Researcher: A helix glutamate, ringed by binder side chains, marks this site on the target, a bacterial WbqC family protein. The binder is a nanobody, numbered sequentially along its chain.

Target: MKGAIMQPYFLPYIGYFQLISAVDVFVIYDNIKYTKKGWINRNRMLSNGGDVLFSIPIKKDSDSLDVVQRKLSVDFDRAKLLNQLKGAYLKASNFDSAYRLVEKILHFDNDNLFFFIFNSVKEICAYLDIETDIKISSEIGINHRLKSQEKVIAICKEIGVNCYINSMGGVELYSSSEFKKYDIELNFLRTNISPYPQGGVNFVSHLSIIDLLMHCDKEMVKSKLKDYSLVDAKLC

Starting binder: DVQLVESGGGLVQPGGSLRLSCAASESIGMGEYDAWYRQGPGEQRELVAVIIFDGGIKYADSVKGRFTISRDNAKNMVYLLMSNLRPEDTAVYYCNRNGGGPWGQGTQVTVSS

The two are predicted to dock like this:
Amino acid sequence: MKGAIMQPYFLPYIGYFQLISAVDVFVIYDNIKYTKKGWINRNRMLSNGGDVLFSIPIKKDSDSLDVVQRKLSVDFDRAKLLNQLKGAYLKASNFDSAYRLVEKILHFDNDNLFFFIFNSVKEICAYLDIETDIKISSEIGINHRLKSQEKVIAICKEIGVNCYINSMGGVELYSSSEFKKYDIELNFLRTNISPYPQGGVNFVSHLSIIDLLMHCDKEMVKSKLKDYSLVDAKLC
Amino acid sequence: DVQLVESGGGLVQPGGSLRLSCAASESIGMGEYDAWYRQGPGEQRELVAVIIFDGGIKYADSVKGRFTISRDNAKNMVYLLMSNLRPEDTAVYYCNRNGGGPWGQGTQVTVSS
């Protein structure tokens, strides 16, 4: 059984969804700390010929709290964010379908940061016909004080994953020989960057999945879900 | 292919400091990492420091407490602040994304009195 584990990210780059699509089970960490200026509650879109940040605002609280313990700001103006997206993408060839999806995501009636993001991931997976089993890390019966490689191995053992696929971020962090001690093969997914029309002179890569959804129809995006390679893969 | 260009090397005395810069042609993506490597005369290229897209960091034991890696996502820049430099830190320093090619020309750091 193939598995992967990632942090929650709001409307992430296509590589996140490639990873979900590549495995049988995908685990999202709800019990990790929120990182300021990271990508949990914000991402990038293309506006006025350049990339700009957008975010879902969160209520001020302790930096020691996990993402699942954090809440959206009561001042979150969903209509303002939707208008910003409309202004940036109104002329995009797939605007109508992509905007309807984002509108549904942004109107999800939950003020919990983790579950708002979790819903957004599930909505995009549904749009792209990704049927992977998505689990929440805190619901898995392991020692959650474990960190890094040890936590990944513990989750894999508990849920029966014997082929772990990680993003390239783990190549210098994780040891194939340590995973092998527990009969787990370690693999890494590298996203292939294939340009698509964005209406500008130069292609801007690694934007939110929203940019891709706005400019490419559903079938084109589904084909790009397969546009990756495995690095140092031994067996799966 | 992302282009990564190193700069900021030079000649420095032992105990000195340098800040290396790495300009990337593309933003770092989810699941990716940037890293600094170095290659001394007649040596194999070795890992110095890693920064992953979400801010996770790892250092080689030989540089812990002396070197600091950081990233400015708005400028697509990765930095290596090197402090308390030693003659054994003399090398060509490379930055790279995901451990794959192509490798840049690197930037020479020479630590000598």

Modeller: That glutamate is the target's Glu172. All structures and binding outcomes here are computed, and none is measured. Each trial alters the template, meaning the best binder so far.

Researcher: The first trial is Gly31→Arg + Val50→Ala + Asn98→Ser. True or false: it binds less tightly than the template.

Modeller: True, as predicted. In the template, Gly31 in CDR1 makes backbone hydrogen bonds with target Met168 and Gly169, Val50 in CDR2 rests on target Glu172, and Asn98 in CDR3 touches target Met168. The smaller side chains may give up packing, but the variant has no reliable pose to show it.

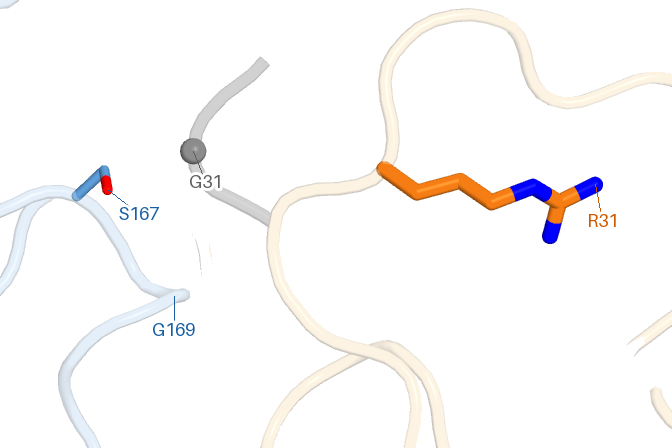
Gly31→Arg overlaid on the template's pose near target Ser167 and Gly169, with old side chains gray, new ones orange and target residues blue. In every panel, a dashed line is a polar contact in that particular model; the description keeps to bonds found in a majority of the models.

Researcher: Is Tyr33→Gln + Lys58→Arg + Asn98→Glu a gain or a loss?

Modeller: A predicted loss. The binder's Tyr33 covers target Met168, Gly169, Val171 and Glu172, hydrogen-bonding to the last. Its Lys58 bonds to that glutamate's backbone and lies against target Leu173. The new contacts are uncertain, though losing the broad aromatic ring is a plausible cost.

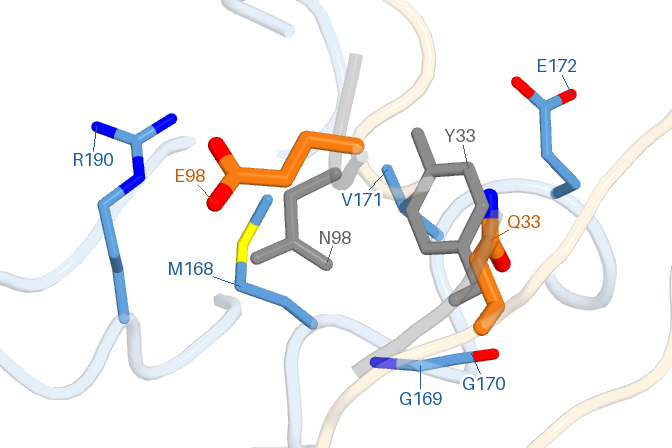
Tyr33→Gln + Asn98→Glu beside target Met168 through Glu172 and Arg190.

Researcher: Is binding lost with Met30→Ser + Phe53→Pro?

Modeller: Yes, predicted binding declines. The binder's Met30 nestles among target Tyr9, Tyr13, Gly15 and Tyr16, while its Phe53 meets target Tyr9 and Trp39. No dependable pose emerges, but both replacements probably offer too little nonpolar surface to these aromatic rings.

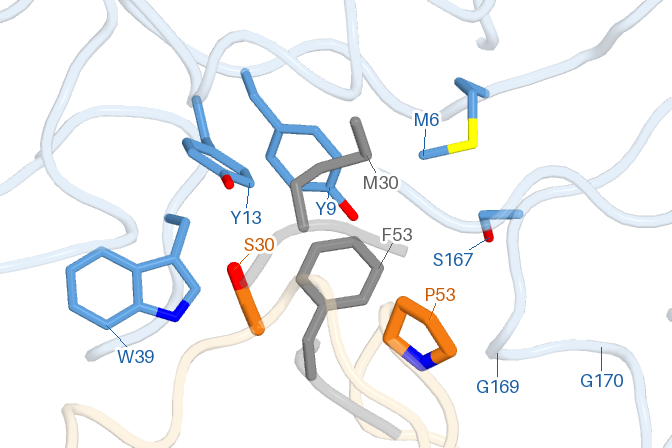
Met30→Ser + Phe53→Pro overlaid on the template's pose near target Tyr9, Tyr13 and Trp39.

Researcher: Tell me plainly whether Gly29→His + Gly31→Thr helps or harms.

Modeller: It harms predicted binding. The binder's Gly29 only grazes target Tyr13 and His206, and its Gly31 supplies those backbone bonds. With the variant's placement unresolved, the contacts don't explain the decline.

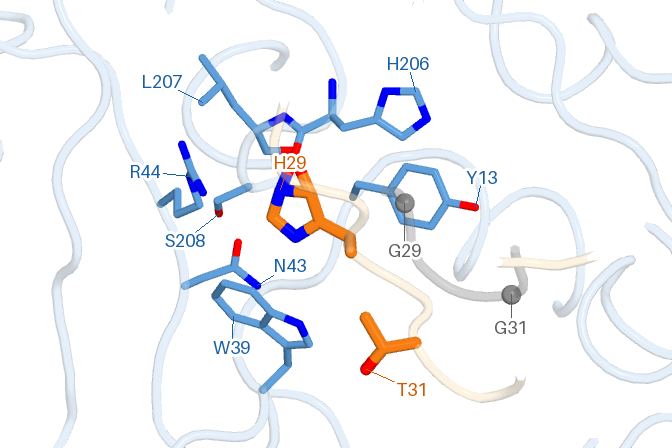
Gly29→His + Gly31→Thr near target Tyr13, Trp39, Arg44 and His206.

Researcher: Say whether Ser27→Ala + Gly31→Arg + Asn98→Lys raises binding.

Modeller: It doesn't; it lowers predicted binding and leaves the pose uncertain. Ser27 in CDR1 merely brushes target Arg44 and His206. Both variants carrying Arg31 fall behind, perhaps because a charge sits poorly by the target's Met168 loop, but both also change binder position 98.

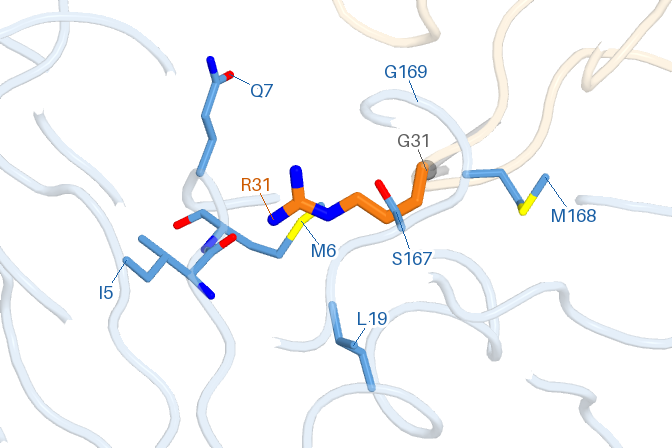
Gly31→Arg overlaid on the template's pose near target Met6, Leu19 and Ser167 through Gly169.

Researcher: True or false: Ser27→Asn + Ile52→Leu + Phe53→Tyr binds less tightly than the template.

Modeller: True, by prediction. The binder's Ile52 sits against target Gly169, and leucine branches differently. Tyrosine adds a hydroxyl to the ring facing target Tyr9 and Trp39. These are modest changes, and without a trustworthy pose the cause stays open.

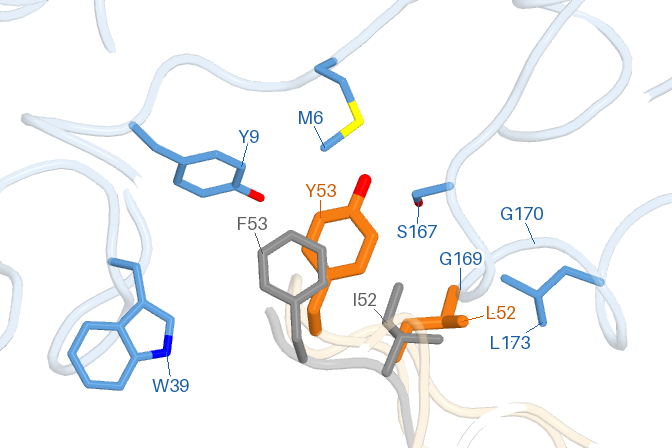
Ile52→Leu + Phe53→Tyr overlaid on the template's pose near target Tyr9, Trp39, Gly169 and Leu173.

Researcher: Gain or loss for Glu26→Leu + Ile28→Gln + Lys58→Tyr?

Modeller: A computed loss. The binder's Glu26 hydrogen-bonds to target Ser205, which a leucine side chain cannot do, and its Ile28 skims target His206. Tyrosine may also miss Lys58's bond to the target backbone, though the variant cannot be placed reliably.

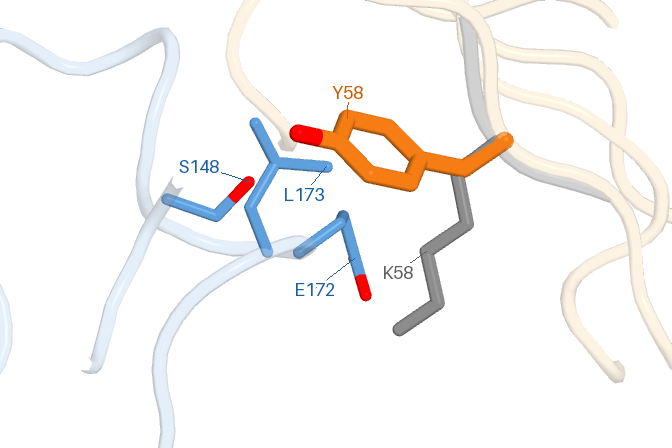
Lys58→Tyr overlaid on the template's pose near target Ser148, Glu172 and Leu173.

Researcher: Is binding lost with Tyr33→Asp + Asp54→Asn?

Modeller: Yes, it is expected to decline. Aspartate would trade a ring for a negative charge beside target Glu172, inviting repulsion. Asparagine neutralizes the binder's Asp54, which hydrogen-bonds to target Gln7 and Tyr9. Either could matter, and the new pose is unsettled.

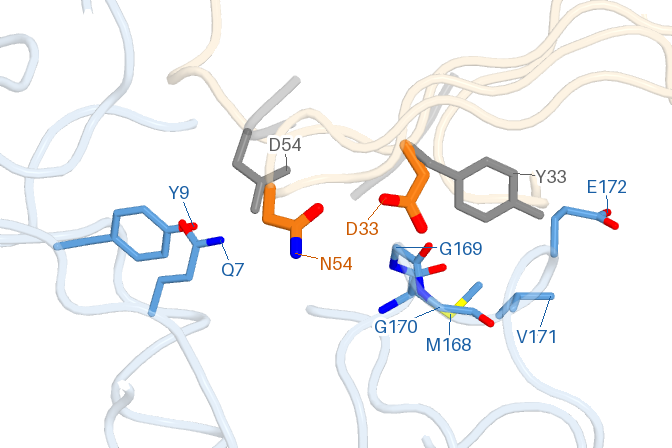
Tyr33→Asp + Asp54→Asn overlaid on the template's pose near target Gln7, Tyr9 and Glu172.

Researcher: Does Asp54→Glu help or harm?

Modeller: It helps greatly in the prediction and becomes the template. In place of aspartate's bonds to target Gln7 and Tyr9, this CDR2 glutamate packs against target Met6 and Tyr9, hydrogen-bonds to target Ser167, and holds Gln7 through its own backbone. The charge is unchanged, so the extra methylene's reach probably matters.

Elsewhere, binder Ser27 settles against target Arg44, and framework Asn73 bonds to the backbone of target Lys37. Binder Gly31 and Tyr33 lose their contacts with target Met168, and binder Tyr37 loses its bond to target Glu172.

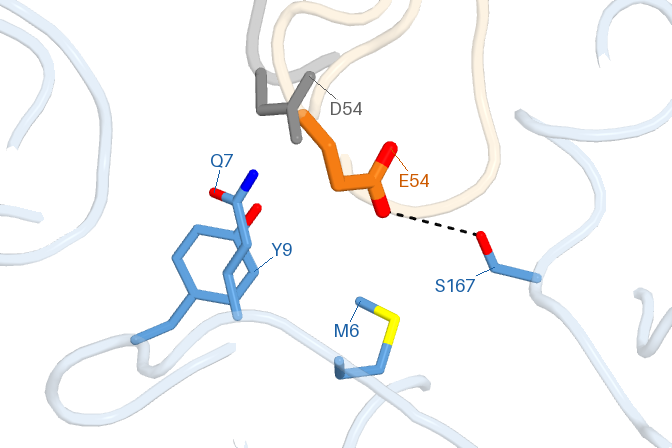
Asp54→Glu beside target Met6, Gln7, Tyr9 and Ser167.

Researcher: Say whether Tyr33→Trp + Val50→Tyr + Phe53→Tyr raises binding.

Modeller: It doesn't; predicted binding falls sharply. Binder Tyr33 and Val50 both already press on target Glu172, so enlarging them together may crowd it. Tyr53 appears in another setback, again accompanied. No credible pose separates these effects.

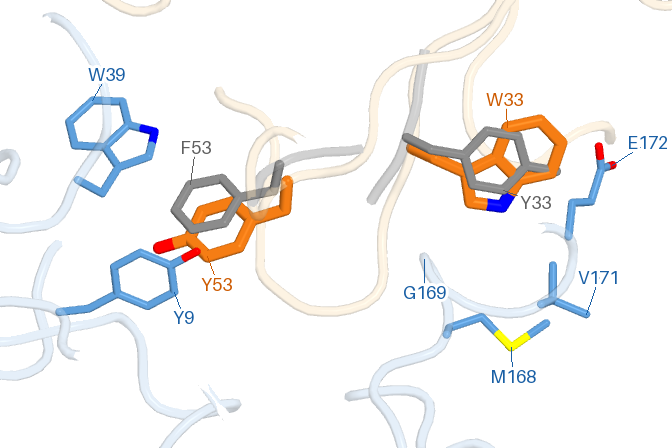
Tyr33→Trp + Phe53→Tyr near target Tyr9, Trp39, Val171 and Glu172.

Researcher: True or false: Gly29→Asn + Glu32→Thr + Lys58→Val binds less tightly than the template.

Modeller: True, and the predicted drop is large. Binder Gly29 hardly reaches target His206, while binder Glu32 leans on it. Threonine is shorter, and valine lacks the amine for Lys58's bond to the target Glu172 backbone. Those are possible costs, since the new arrangement is uncertain.

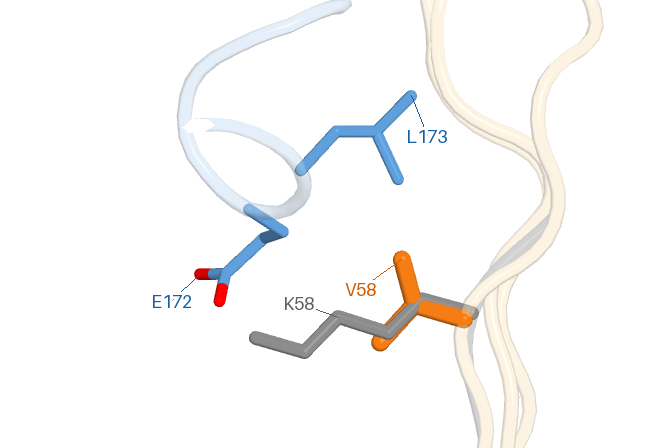
Lys58→Val overlaid on the template's pose near target Glu172 and Leu173.

Researcher: Is Gly29→Asn + Gly31→Phe a gain or a loss?

Modeller: A predicted gain, and both substitutions enter the template. Binder Asn29 turns a glancing contact with target His206 into packing and hydrogen-bonds to target Arg44. Binder Phe31 keeps the backbone bond to target Gly169 and adds a ring against target Met6, Gly15, Leu19 and Ser167, apparently filling a largely nonpolar pocket.

Binder Met30 shifts from target Met6 and Gly15 to Tyr9, Pro12 and Tyr13, and binder Ser27 loosens from target Arg44. Neither substitution earns sole credit, but Asn29 evidently can be accommodated, which points to its partners in the preceding trial.

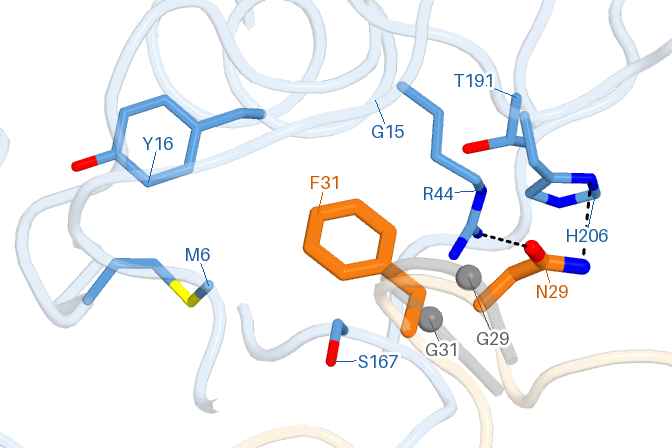
Gly29→Asn + Gly31→Phe among target Met6, Gly15, Arg44, Ser167 and His206.

Researcher: Is binding lost with Phe31→Trp + Tyr33→Gln?

Modeller: Yes, predicted binding declines steeply, with no convincing pose. Tryptophan may be too large for the pocket binder Phe31 occupies, while glutamine removes the ring covering target Gly169, Val171 and Glu172.

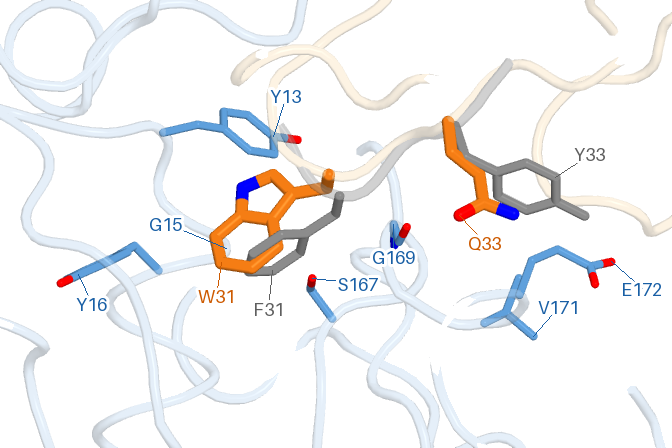
Phe31→Trp + Tyr33→Gln near target Gly15, Ser167, Val171 and Glu172.

Researcher: Tell me plainly whether Ser27→Trp + Ile52→Thr + Gly56→Tyr helps or harms.

Modeller: It helps predicted binding, and all are kept. Where serine scarcely met target Arg44, binder Trp27 spreads across target Trp39, Arg44 and Leu53, a surface suited to a broad ring. Binder Thr52 retains isoleucine's contact with target Leu173. Binder Tyr56 packs against that leucine, which glycine only brushed, and hydrogen-bonds to target Gln7. The rings plausibly drive the gain, though no variant isolates them.

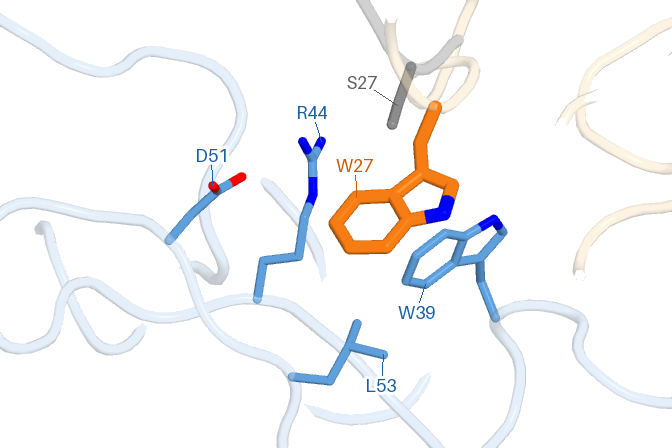
Ser27→Trp beside target Trp39, Arg44, Asp51 and Leu53.

Researcher: Which design is best overall?

Modeller: This last template, with a confidently modelled interface and far better predicted binding than the start. It carries Ser27→Trp + Gly29→Asn + Gly31→Phe + Ile52→Thr + Asp54→Glu + Gly56→Tyr.

Final binder: DVQLVESGGGLVQPGGSLRLSCAASEWINMFEYDAWYRQGPGEQRELVAVITFEGYIKYADSVKGRFTISRDNAKNMVYLLMSNLRPEDTAVYYCNRNGGGPWGQGTQVTVSS

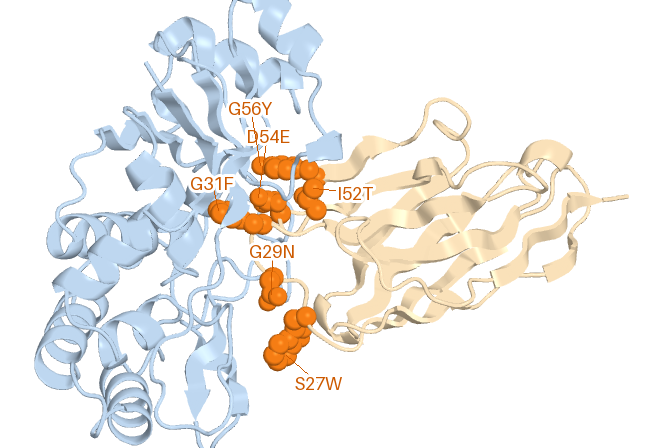
The final complex, with the target pale blue, the binder pale orange and side chains that differ from the start as orange spheres.

Researcher: What does this target want from a binder?

Modeller: The predictions favor an interface carried mainly by CDR1 and CDR2. In CDR1, that means a broad ring at 27 and a small amide at 29 by target Arg44, methionine at 30 among the target's tyrosines, phenylalanine at 31 in the nonpolar pocket, and tyrosine at 33 over target Glu172.

In CDR2, they favor compact side chains at 50 and 52, phenylalanine at 53 against target Tyr9 and Trp39, and tyrosine at 56 and lysine at 58 for packing and hydrogen bonding around target Leu173. Glutamate at 54, by target Gln7 and Tyr9, is the only substitution with an individually established predicted benefit.

They disfavor shrinking binder Met30 or Phe53, replacing Tyr33 or Lys58, putting arginine, threonine or tryptophan at 31, and crowding target Glu172. Those cautions all come from combined substitutions, so each is tentative.